# Fitting an antibody to a helical Slackia protein

The site on this HTH cro/C1-type domain-containing protein from Slackia posed a problem of mixed chemistry. Its helices and loops displayed leucine, valine, isoleucine and phenylalanine beside charged residues, so an antibody Fv had to cover greasy surface without stranding a charge away from water.

Target sequence: MGMKSWMQQAREAAGLTTIECAKALLLSEKEYLIRENNPGMLTIDELVALSFELNDESRRIIVEGVRSAIL

Starting Fv: VH: EVQLVQSGAEVKKPGASVKVSCKASGFNASIPLVHWVRQRPGQGLEWIGWISSLANSEMFDPKFQGKARITVDASISTAYLELSRLRSDDTAVYYCSRLLLYYWGQGTLVTVSS VL: AVVMTQTPLSLPVTLGQPASISCKSSQSVVEFLGYILLNWFQQRPGQSPKRLIYLISNRESGVPDRFSGSGSGTDFTLKISRVEAEDLGVYYCWQFDDFTITFGQGTKLEIK

Backbone model:
Amino acid sequence: MGMKSWMQQAREAAGLTTIECAKALLLSEKEYLIRENNPGMLTIDELVALSFELNDESRRIIVEGVRSAIL
Amino acid sequence: EVQLVQSGAEVKKPGASVKVSCKASGFNASIPLVHWVRQRPGQGLEWIGWISSLANSEMFDPKFQGKARITVDASISTAYLELSRLRSDDTAVYYCSRLLLYYWGQGTLVTVSS
Amino acid sequence: AVVMTQTPLSLPVTLGQPASISCKSSQSVVEFLGYILLNWFQQRPGQSPKRLIYLISNRESGVPDRFSGSGSGTDFTLKISRVEAEDLGVYYCWQFDDFTITFGQGTKLEIK
């Protein structure tokens, strides 16, 4: 039972595939998965770009994930 | 390397329509999200709107609502901006852009004159 | 609707001297994803706009350290410590808020 990263949770809440998110960021799926598994690597530009493809619940998950990294 | 290549200059009469294309080349041929921005001669930048094909959503600046339409043909990695009922003050360079205005096309001059 | 007001609209400079451009928002810039997305473009003559500063004060890759951004609330500033010939062009502040983009009018930096 591995913990899902907050980025994986956000993507799944929007019903998006890893390939779709990779395309939104102009990344290969491999490059996207590296970021999804370590979401502190995502730049603000990448997070904003993904937010256009996400829903309100997904964006809430992202905000919570970003804010929790401050603590 | 991502490049955005836009269609060539257009000359139109008032009342006509124009359709500007923006083709993505390089890595990954799809365009899930695109912004359009215009710049009238000697003036600043005006955001027109965006479309997201993945989320099936769009948003326009209110002054372009009902005048602009954005579409995407994923099979040829191309986005389009269509403007209707053109007026002389629609004369401008029209730009497509991606990743929160990081990548830009070269611009397309649309001239509207009688 | 948010309005971004830049002053001055035209800024004549002597090369080697500092320049300062003001950007004021009609409303406090709201956070998106926990960030204040207040940015600056540089547009050289005949070119597409190019990102210069993001998140108020962070320089984009390749931007010289003579460019700096600052501000909070409604008031933001772009400074060039020593203007060089390659810096001539038009500068725009802009913000991203709630999936909309708002530009300032632009400030033309030109030789005095």
């Amino acid at each position: 039972m591995g913990m899902k990263s907050w980025m994986q949770q956000a993507r799944e809440a929007a019903g998006l595939t890893t390939i779709e998110c990779a395309k939104a960021l102009l990344l290969s799926e491999k490059e996207y998965l590296i970021r999804e598994n370590n979401p502190g690597m995502l730049t603000i530009d990448e997070l904003v770009a993904l937010s256009f493809e996400l829903n309100d619940e997904s964006r809430r998950i992202i905000v919570e994930g970003v804010r929790s990294a401050i603590l | 390397e991502v490049q955005l290549v836009q269609s060539g200059a257009e000359v139109k009469k008032p009342g006509a329509s124009v359709k500007v294309s923006c083709k993505a080349s390089g890595f990954n041929a799809s365009i899930p999200l695109v912004h359009w921005v215009r710049q009238r001669p000697g003036q600043g930048l005006e955001w027109i709107g965006w479309i997201s094909s993945l989320a099936n959503s769009e948003m326009f600046d209110p002054k372009f609502q009902g005048k602009a339409r954005i579409t995407v043909d994923a099979s040829i990695s191309t986005a389009y901006l269509e403007l209707s009922r053109l007026r002389s003050d629609d004369t401008a360079v029209y730009y497509c852009s991606r990743l929160l205005l990081y990548y830009w096309g070269q611009g397309t001059l649309v001239t509207v004159s009688s | 609707a948010v309005v971004m007001t830049q002053t001055p609209l035209s800024l004549p400079v002597t090369l080697g001297q500092p320049a300062s451009i003001s950007c004021k928002s009609s409303q406090s810039v709201v956070e998106f994803l926990g960030y204040i997305l207040l940015n600056w473009f540089q547009q050289r003559p005949g070119q597409s706009p190019k990102r210069l500063i993001y998140l108020i004060s962070n320089r984009e890759s390749g931007v010289p350290d003579r460019f700096s951004g600052s501000g909070s609330g409604t008031d933001f500033t772009l400074k060039i410590s020593r203007v060089e010939a390659e810096d001539l062009g038009v500068y725009y502040c802009w913000q991203f808020d709630d999936f909309t983009i708002t530009f300032g009018q632009g400030t033309k930096l030109e030789i005095k």

All structures and binding effects described here were predicted by computation, and none was measured. Residues are numbered sequentially along each chain, not by an antibody convention. Each mutant was compared with the parent sequence, meaning the best design up to that point.

## Heavy-chain p.Ser52Ala and p.Leu99Phe

Ser52 in CDR-H2 hydrogen-bonded to target Glu53, and Leu99 in CDR-H3 rested on target Leu26. Mutating both gave a predicted gain, and this mutant became the parent sequence. Ala52 packed on target Phe52, while Phe99 spread across target Leu25, Leu26, Asp45, Glu46 and Ala49. Heavy-chain Asn28, Ser30 and Leu54 also gained hydrogen bonds. Broader packing probably helped, though neither mutation was tested alone.

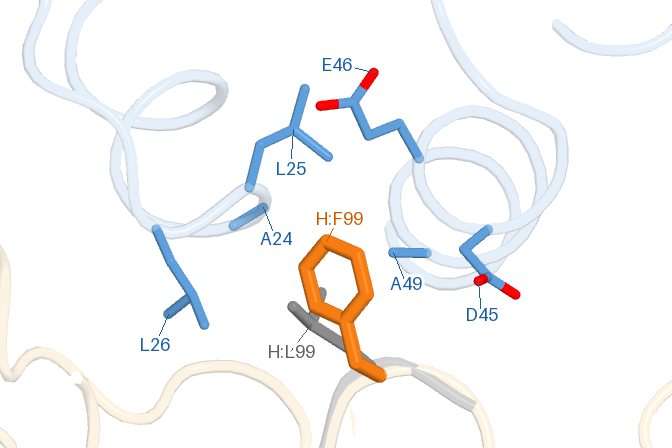
Heavy-chain p.Leu99Phe near target Leu25, Leu26, Asp45 and Ala49, with the old side chain gray, the new one orange and target residues blue. Dashes in these pictures mark polar contacts in a single prediction; the text follows the consensus of the predictions, so the two can differ.

## Heavy-chain p.Pro32Leu

Pro32 in CDR-H1 lay against target Ala24. Leucine brought a predicted gain and was carried forward. It reached target Lys23 as well, and the heavy-chain Ser53 backbone bonded to target Glu53, although heavy-chain Ser30 lost a hydrogen bond. The longer side chain may have covered the helix more fully.

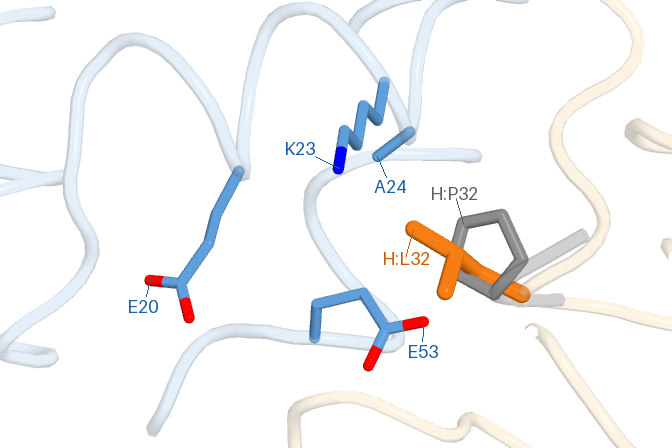
Heavy-chain p.Pro32Leu beside target Lys23 and Ala24.

## Heavy-chain p.Asn28Gln

Asn28 in CDR-H1 packed on target Leu26 and hydrogen-bonded to its backbone. Lengthening the amide left predicted binding essentially unchanged, so the parent sequence stayed. Gln28 kept the packing without the bond, suggesting that the bond contributed little.

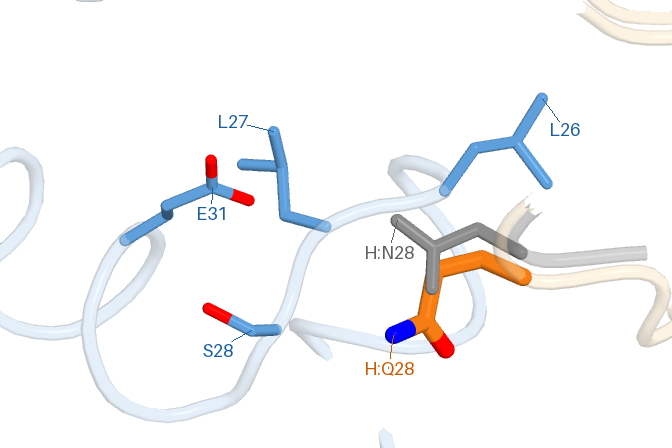
Heavy-chain p.Asn28Gln near target Leu26 and Leu27.

## Heavy-chain p.Leu33Val

Leu33 in CDR-H1 leaned on target Phe52. Valine made no appreciable difference to the prediction and was not kept. It touched target Phe52 and Glu53, so a smaller branched hydrocarbon apparently sufficed.

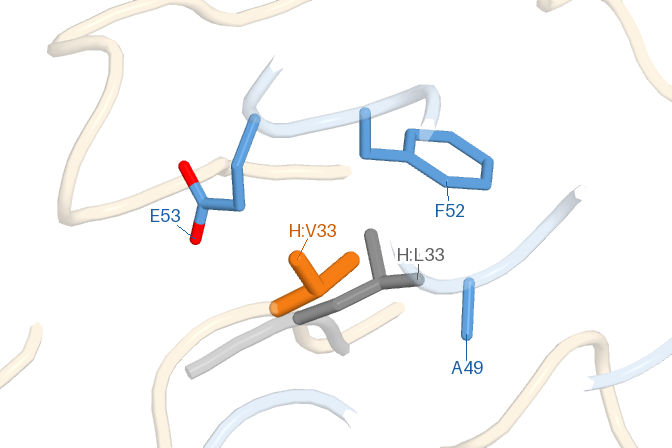
Heavy-chain p.Leu33Val beside target Phe52 and Glu53.

## Heavy-chain p.Ser57Thr

Ser57 in CDR-H2 only grazed target Phe52. The prediction for threonine was level with the parent sequence, which was retained. Thr57 was equally peripheral, presumably leaving its extra methyl little to do.

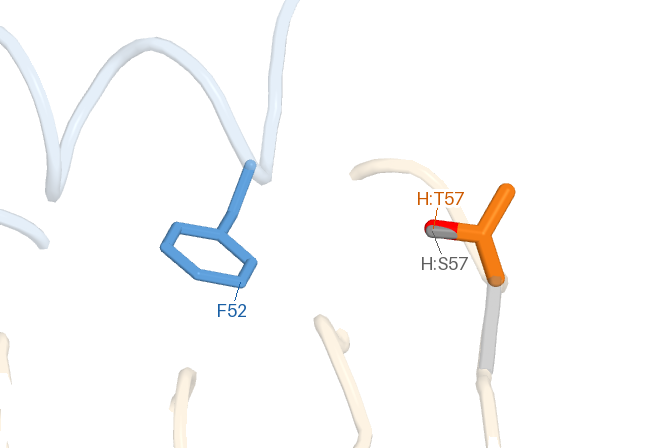
Heavy-chain p.Ser57Thr near target Phe52.

## Heavy-chain p.Ser30Trp and p.Ala52Arg

Ser30 in CDR-H1 touched target Lys23, and Ala52 sat on target Phe52. The pair produced a predicted loss and was discarded. Both new residues hydrogen-bonded to the target backbone, but heavy-chain Ser53 and Leu54 lost their backbone bonds to target Glu53, and heavy-chain His35 left target Phe52. Arginine may have crowded CDR-H2, though tryptophan could share the blame.

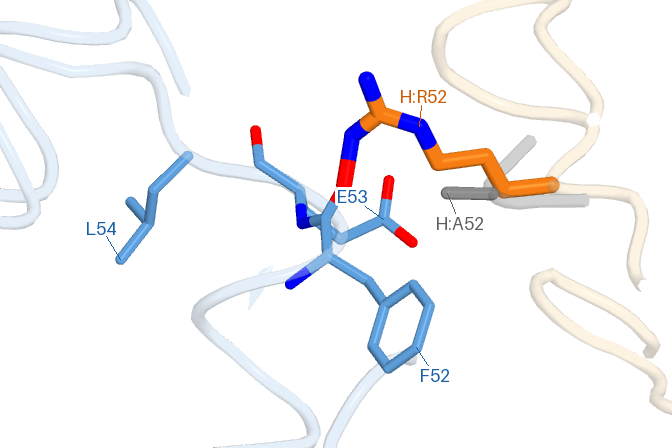
Heavy-chain p.Ala52Arg beside target Phe52 and Glu53.

## Heavy-chain p.Leu33Gly

This mutation removed the leucine side chain that met target Phe52. A large predicted loss followed. Gly33 made a backbone hydrogen bond to target Glu53, but heavy-chain Ala52 and Ala55 lost their contacts with target Phe52 and Glu53, respectively. Since valine was tolerated, some hydrophobic bulk here seemed necessary to support the neighboring loop.

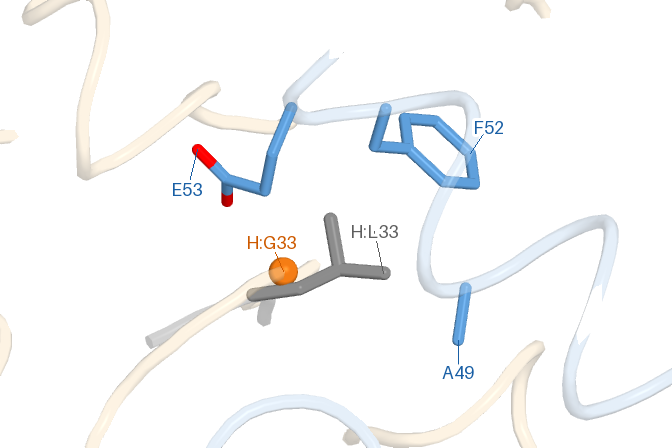
Heavy-chain p.Leu33Gly near target Phe52 and Glu53.

## Light-chain p.Glu31Ser and p.Phe96Thr

Glu31 in CDR-L1 had no persistent target contact, whereas Phe96 in CDR-L3 packed on target Val48 and Phe52. The double mutant showed a predicted loss. The Fv adopted a different pose, with Ser31 still unengaged and Thr96 merely brushing target Leu26. Removal of the ring was the likelier cause, although the pairing left that unproven.

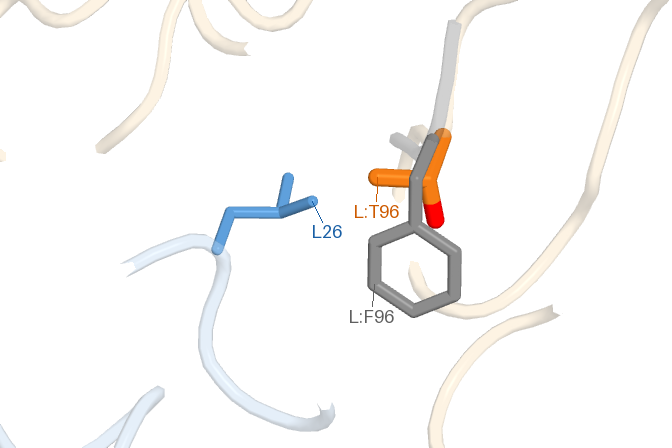
Light-chain p.Phe96Thr near target Leu26, with the parent overlaid on the mutant's pose.

## Light-chain p.Leu33Glu

Leu33 in CDR-L1 nestled among target Leu47, Val48, Arg59 and Ile62. Glutamate incurred a predicted loss. It hydrogen-bonded to target Ser51 and touched target Val63, but the original contacts disappeared, and light-chain Tyr35 left target Val66. The new bond probably could not pay for placing a carboxylate in a largely nonpolar patch.

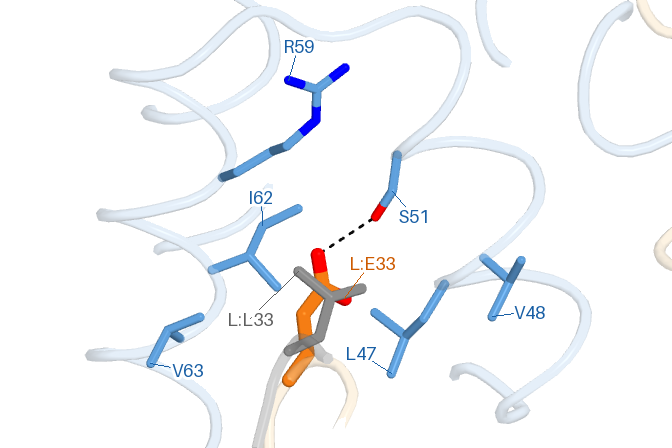
Light-chain p.Leu33Glu among target Leu47, Ser51, Ile62 and Val63.

## Heavy-chain p.Leu32Glu and p.Phe99Tyr

Leu32 covered target Lys23 and Ala24, and Phe99 covered target Leu25, Leu26 and Asp45. Making both more polar led to a predicted loss. Glu32 retained only target Lys23, while Tyr99 preserved the ring's contacts and added target Ala49. Reduced packing at position 32 or the cost of burying a hydroxyl could have been responsible.

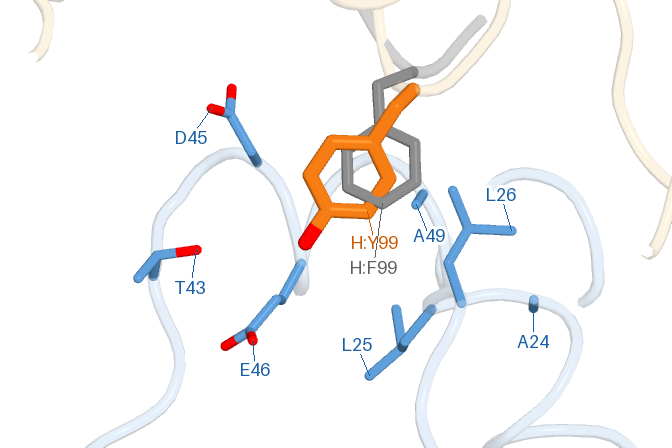
Heavy-chain p.Phe99Tyr near target Leu25, Leu26, Asp45 and Ala49.

## Heavy-chain p.Leu54His

Leu54 in CDR-H2 packed on target Glu20 and Glu53 and bonded to the latter through its backbone. With histidine, the predicted loss was large. The mutant could not be placed reliably on the target, so its contacts offered no explanation.

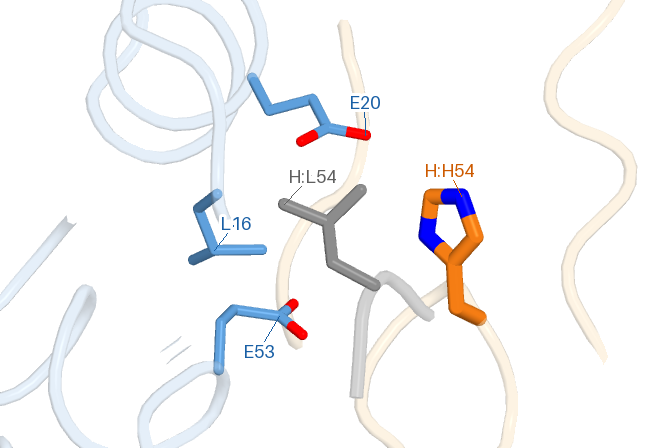
Heavy-chain p.Leu54His near target Leu16, Glu20 and Glu53, with the mutant overlaid on the parent's pose.

## Heavy-chain p.Leu54Gly

The same leucine, lying against target Glu20 and Glu53, was replaced with glycine. The result was a predicted loss. The pose shifted, Gly54 only skimmed target Lys23, Ala24 and Leu26, and heavy-chain Leu32 slid onto target Leu25, Leu26 and Asp45. Taken with the histidine mutant, this suggested that leucine's aliphatic shape helped hold the Fv in register.

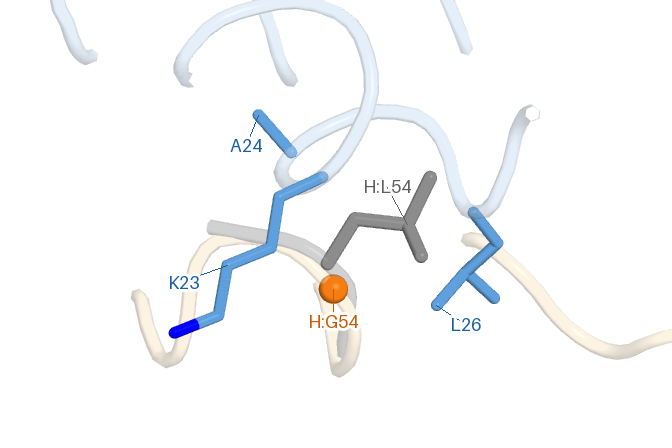
Heavy-chain p.Leu54Gly near target Lys23, Ala24 and Leu26, with the parent overlaid on the mutant's pose.

## Light-chain p.Phe96Ser

Here Phe96, the ring against target Val48 and Phe52, was mutated alone. Serine caused a large predicted loss. It made no lasting contact, and light-chain Leu33, Leu37 and Phe99 lost their hold on target Ile62, Ile44 and Ser51, respectively. The ring evidently helped seat the surrounding light-chain loops.

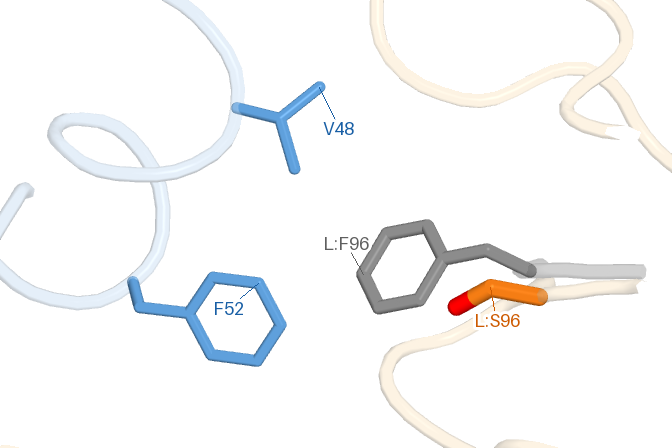
Light-chain p.Phe96Ser near target Val48 and Phe52.

## Light-chain p.Tyr35Trp and p.Phe96Tyr

Tyr35 in CDR-L1 lay on target Ile44 and Val66, and Phe96 on target Val48 and Phe52. These aromatic exchanges added up to a predicted loss. Trp35 additionally reached target Leu47, but Tyr96 kept only target Phe52, and light-chain Tyr54 left target Ile44. Either larger side chain might have disturbed a close fit.

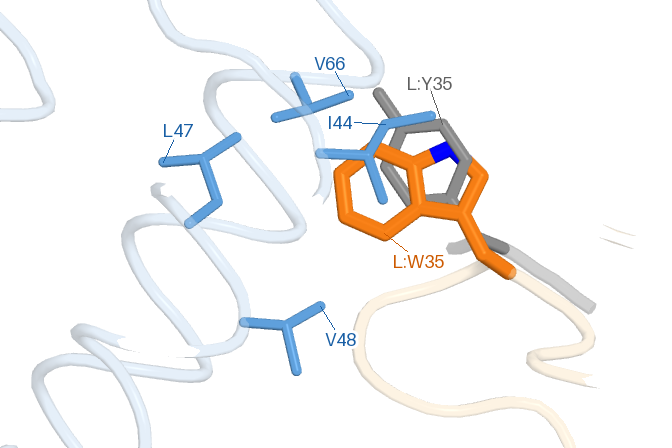
Light-chain p.Tyr35Trp among target Ile44, Leu47 and Val66.

## Heavy-chain p.Phe99Ile

Phe99 spanned target Leu25, Leu26 and Asp45. A predicted loss accompanied the change to isoleucine, which reached only target Leu26, as the original leucine had. This isolated comparison suggested that the ring's breadth mattered beyond hydrophobicity alone.

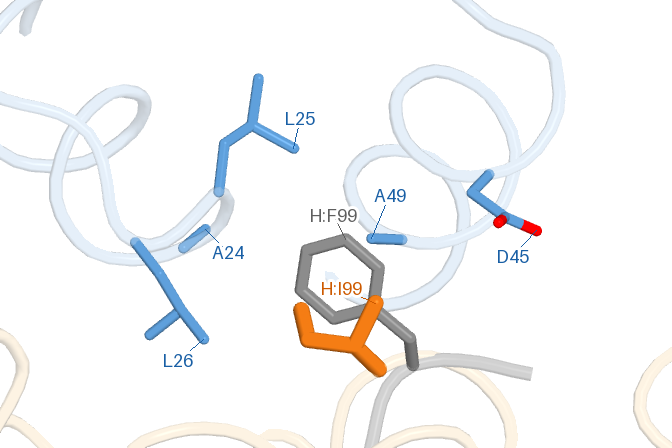
Heavy-chain p.Phe99Ile near target Leu25, Leu26 and Asp45.

## Heavy-chain p.Leu100Asp and light-chain p.Phe96Trp

Leu100 in CDR-H3 packed on target Val48, which Phe96 also touched along with target Phe52. Together the mutations gave a large predicted loss. Trp96 kept both contacts, but Asp100 sat close to target Asp45, and heavy-chain packing on target Ala24, Leu25 and Phe52 thinned. Repulsion between carboxylates plausibly outweighed a new salt bridge from light-chain Glu31 to target Arg67, although tryptophan's bulk may have contributed.

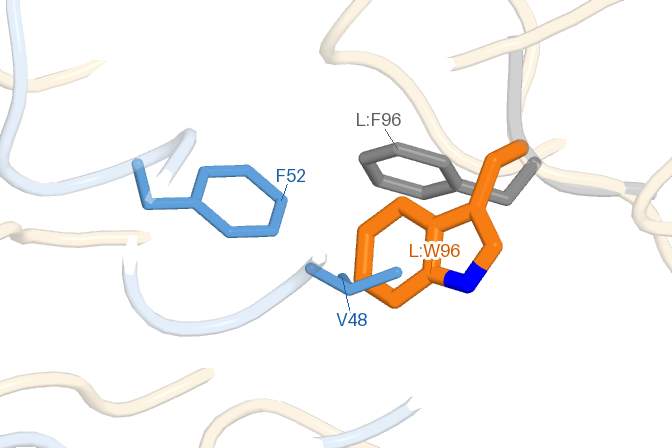
Light-chain p.Phe96Trp beside target Val48 and Phe52.

## Heavy-chain p.Tyr102Leu

Tyr102 in CDR-H3 made no consistent contact with the target. Leucine delivered a predicted gain and was adopted. It packed on target Asp45, and heavy-chain Val2 met target Leu26, while light-chain Phe96 gave up target Val48. The smaller, uncharged side chain perhaps let this edge settle closer, though the contacts explained the gain only in part.

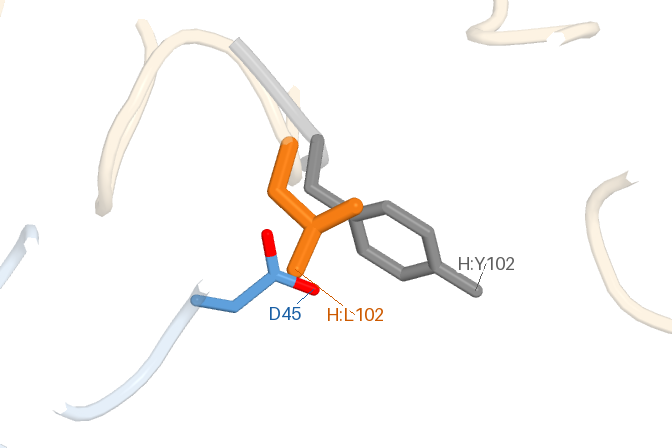
Heavy-chain p.Tyr102Leu beside target Asp45.

## What this target wants from a binder

The best design combined heavy-chain p.Pro32Leu, p.Ser52Ala, p.Leu99Phe and p.Tyr102Leu with the unchanged light chain. It showed a large predicted gain over the starting Fv and a confidently modelled interface.

Final Fv: VH: EVQLVQSGAEVKKPGASVKVSCKASGFNASILLVHWVRQRPGQGLEWIGWIASLANSEMFDPKFQGKARITVDASISTAYLELSRLRSDDTAVYYCSRFLLLYWGQGTLVTVSS VL: AVVMTQTPLSLPVTLGQPASISCKSSQSVVEFLGYILLNWFQQRPGQSPKRLIYLISNRESGVPDRFSGSGSGTDFTLKISRVEAEDLGVYYCWQFDDFTITFGQGTKLEIK

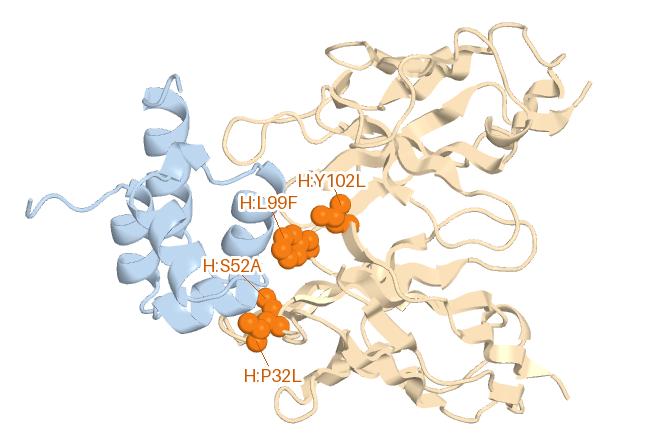
The final complex, with the target pale blue, the Fv pale orange and side chains that differ from the start as orange spheres.

The predictions favored enclosing target Phe52 with hydrophobic side chains, especially phenylalanine at light-chain 96 and leucine or valine at heavy-chain 33, with alanine accommodated at heavy-chain 52. They favored phenylalanine at heavy-chain 99 over target Leu25 and Leu26, and leucine at light-chain 33 against target Leu47, Val48 and Ile62.

Even charged target residues suited aliphatic partners: heavy-chain Leu32 at Lys23, Leu54 at Glu20 and Glu53, and Leu102 at Asp45. Polar support came from CDR-H2 backbone bonds to target Glu53 and a salt bridge from light-chain Arg51 to target Asp45, which was never mutated. Heavy-chain 28 and 57 tolerated conservative changes.

The predictions argued against glycine at heavy-chain 33 or 54, histidine at heavy-chain 54, small polar residues at light-chain 96 and a carboxylate at light-chain 33. Less certainly, because the mutations came in pairs, they disfavored an acid near target Asp45, a bulky residue at heavy-chain 52 and larger light-chain rings. Above all, they favored well-fitted nonpolar packing, whose removal a new hydrogen bond did not make up for.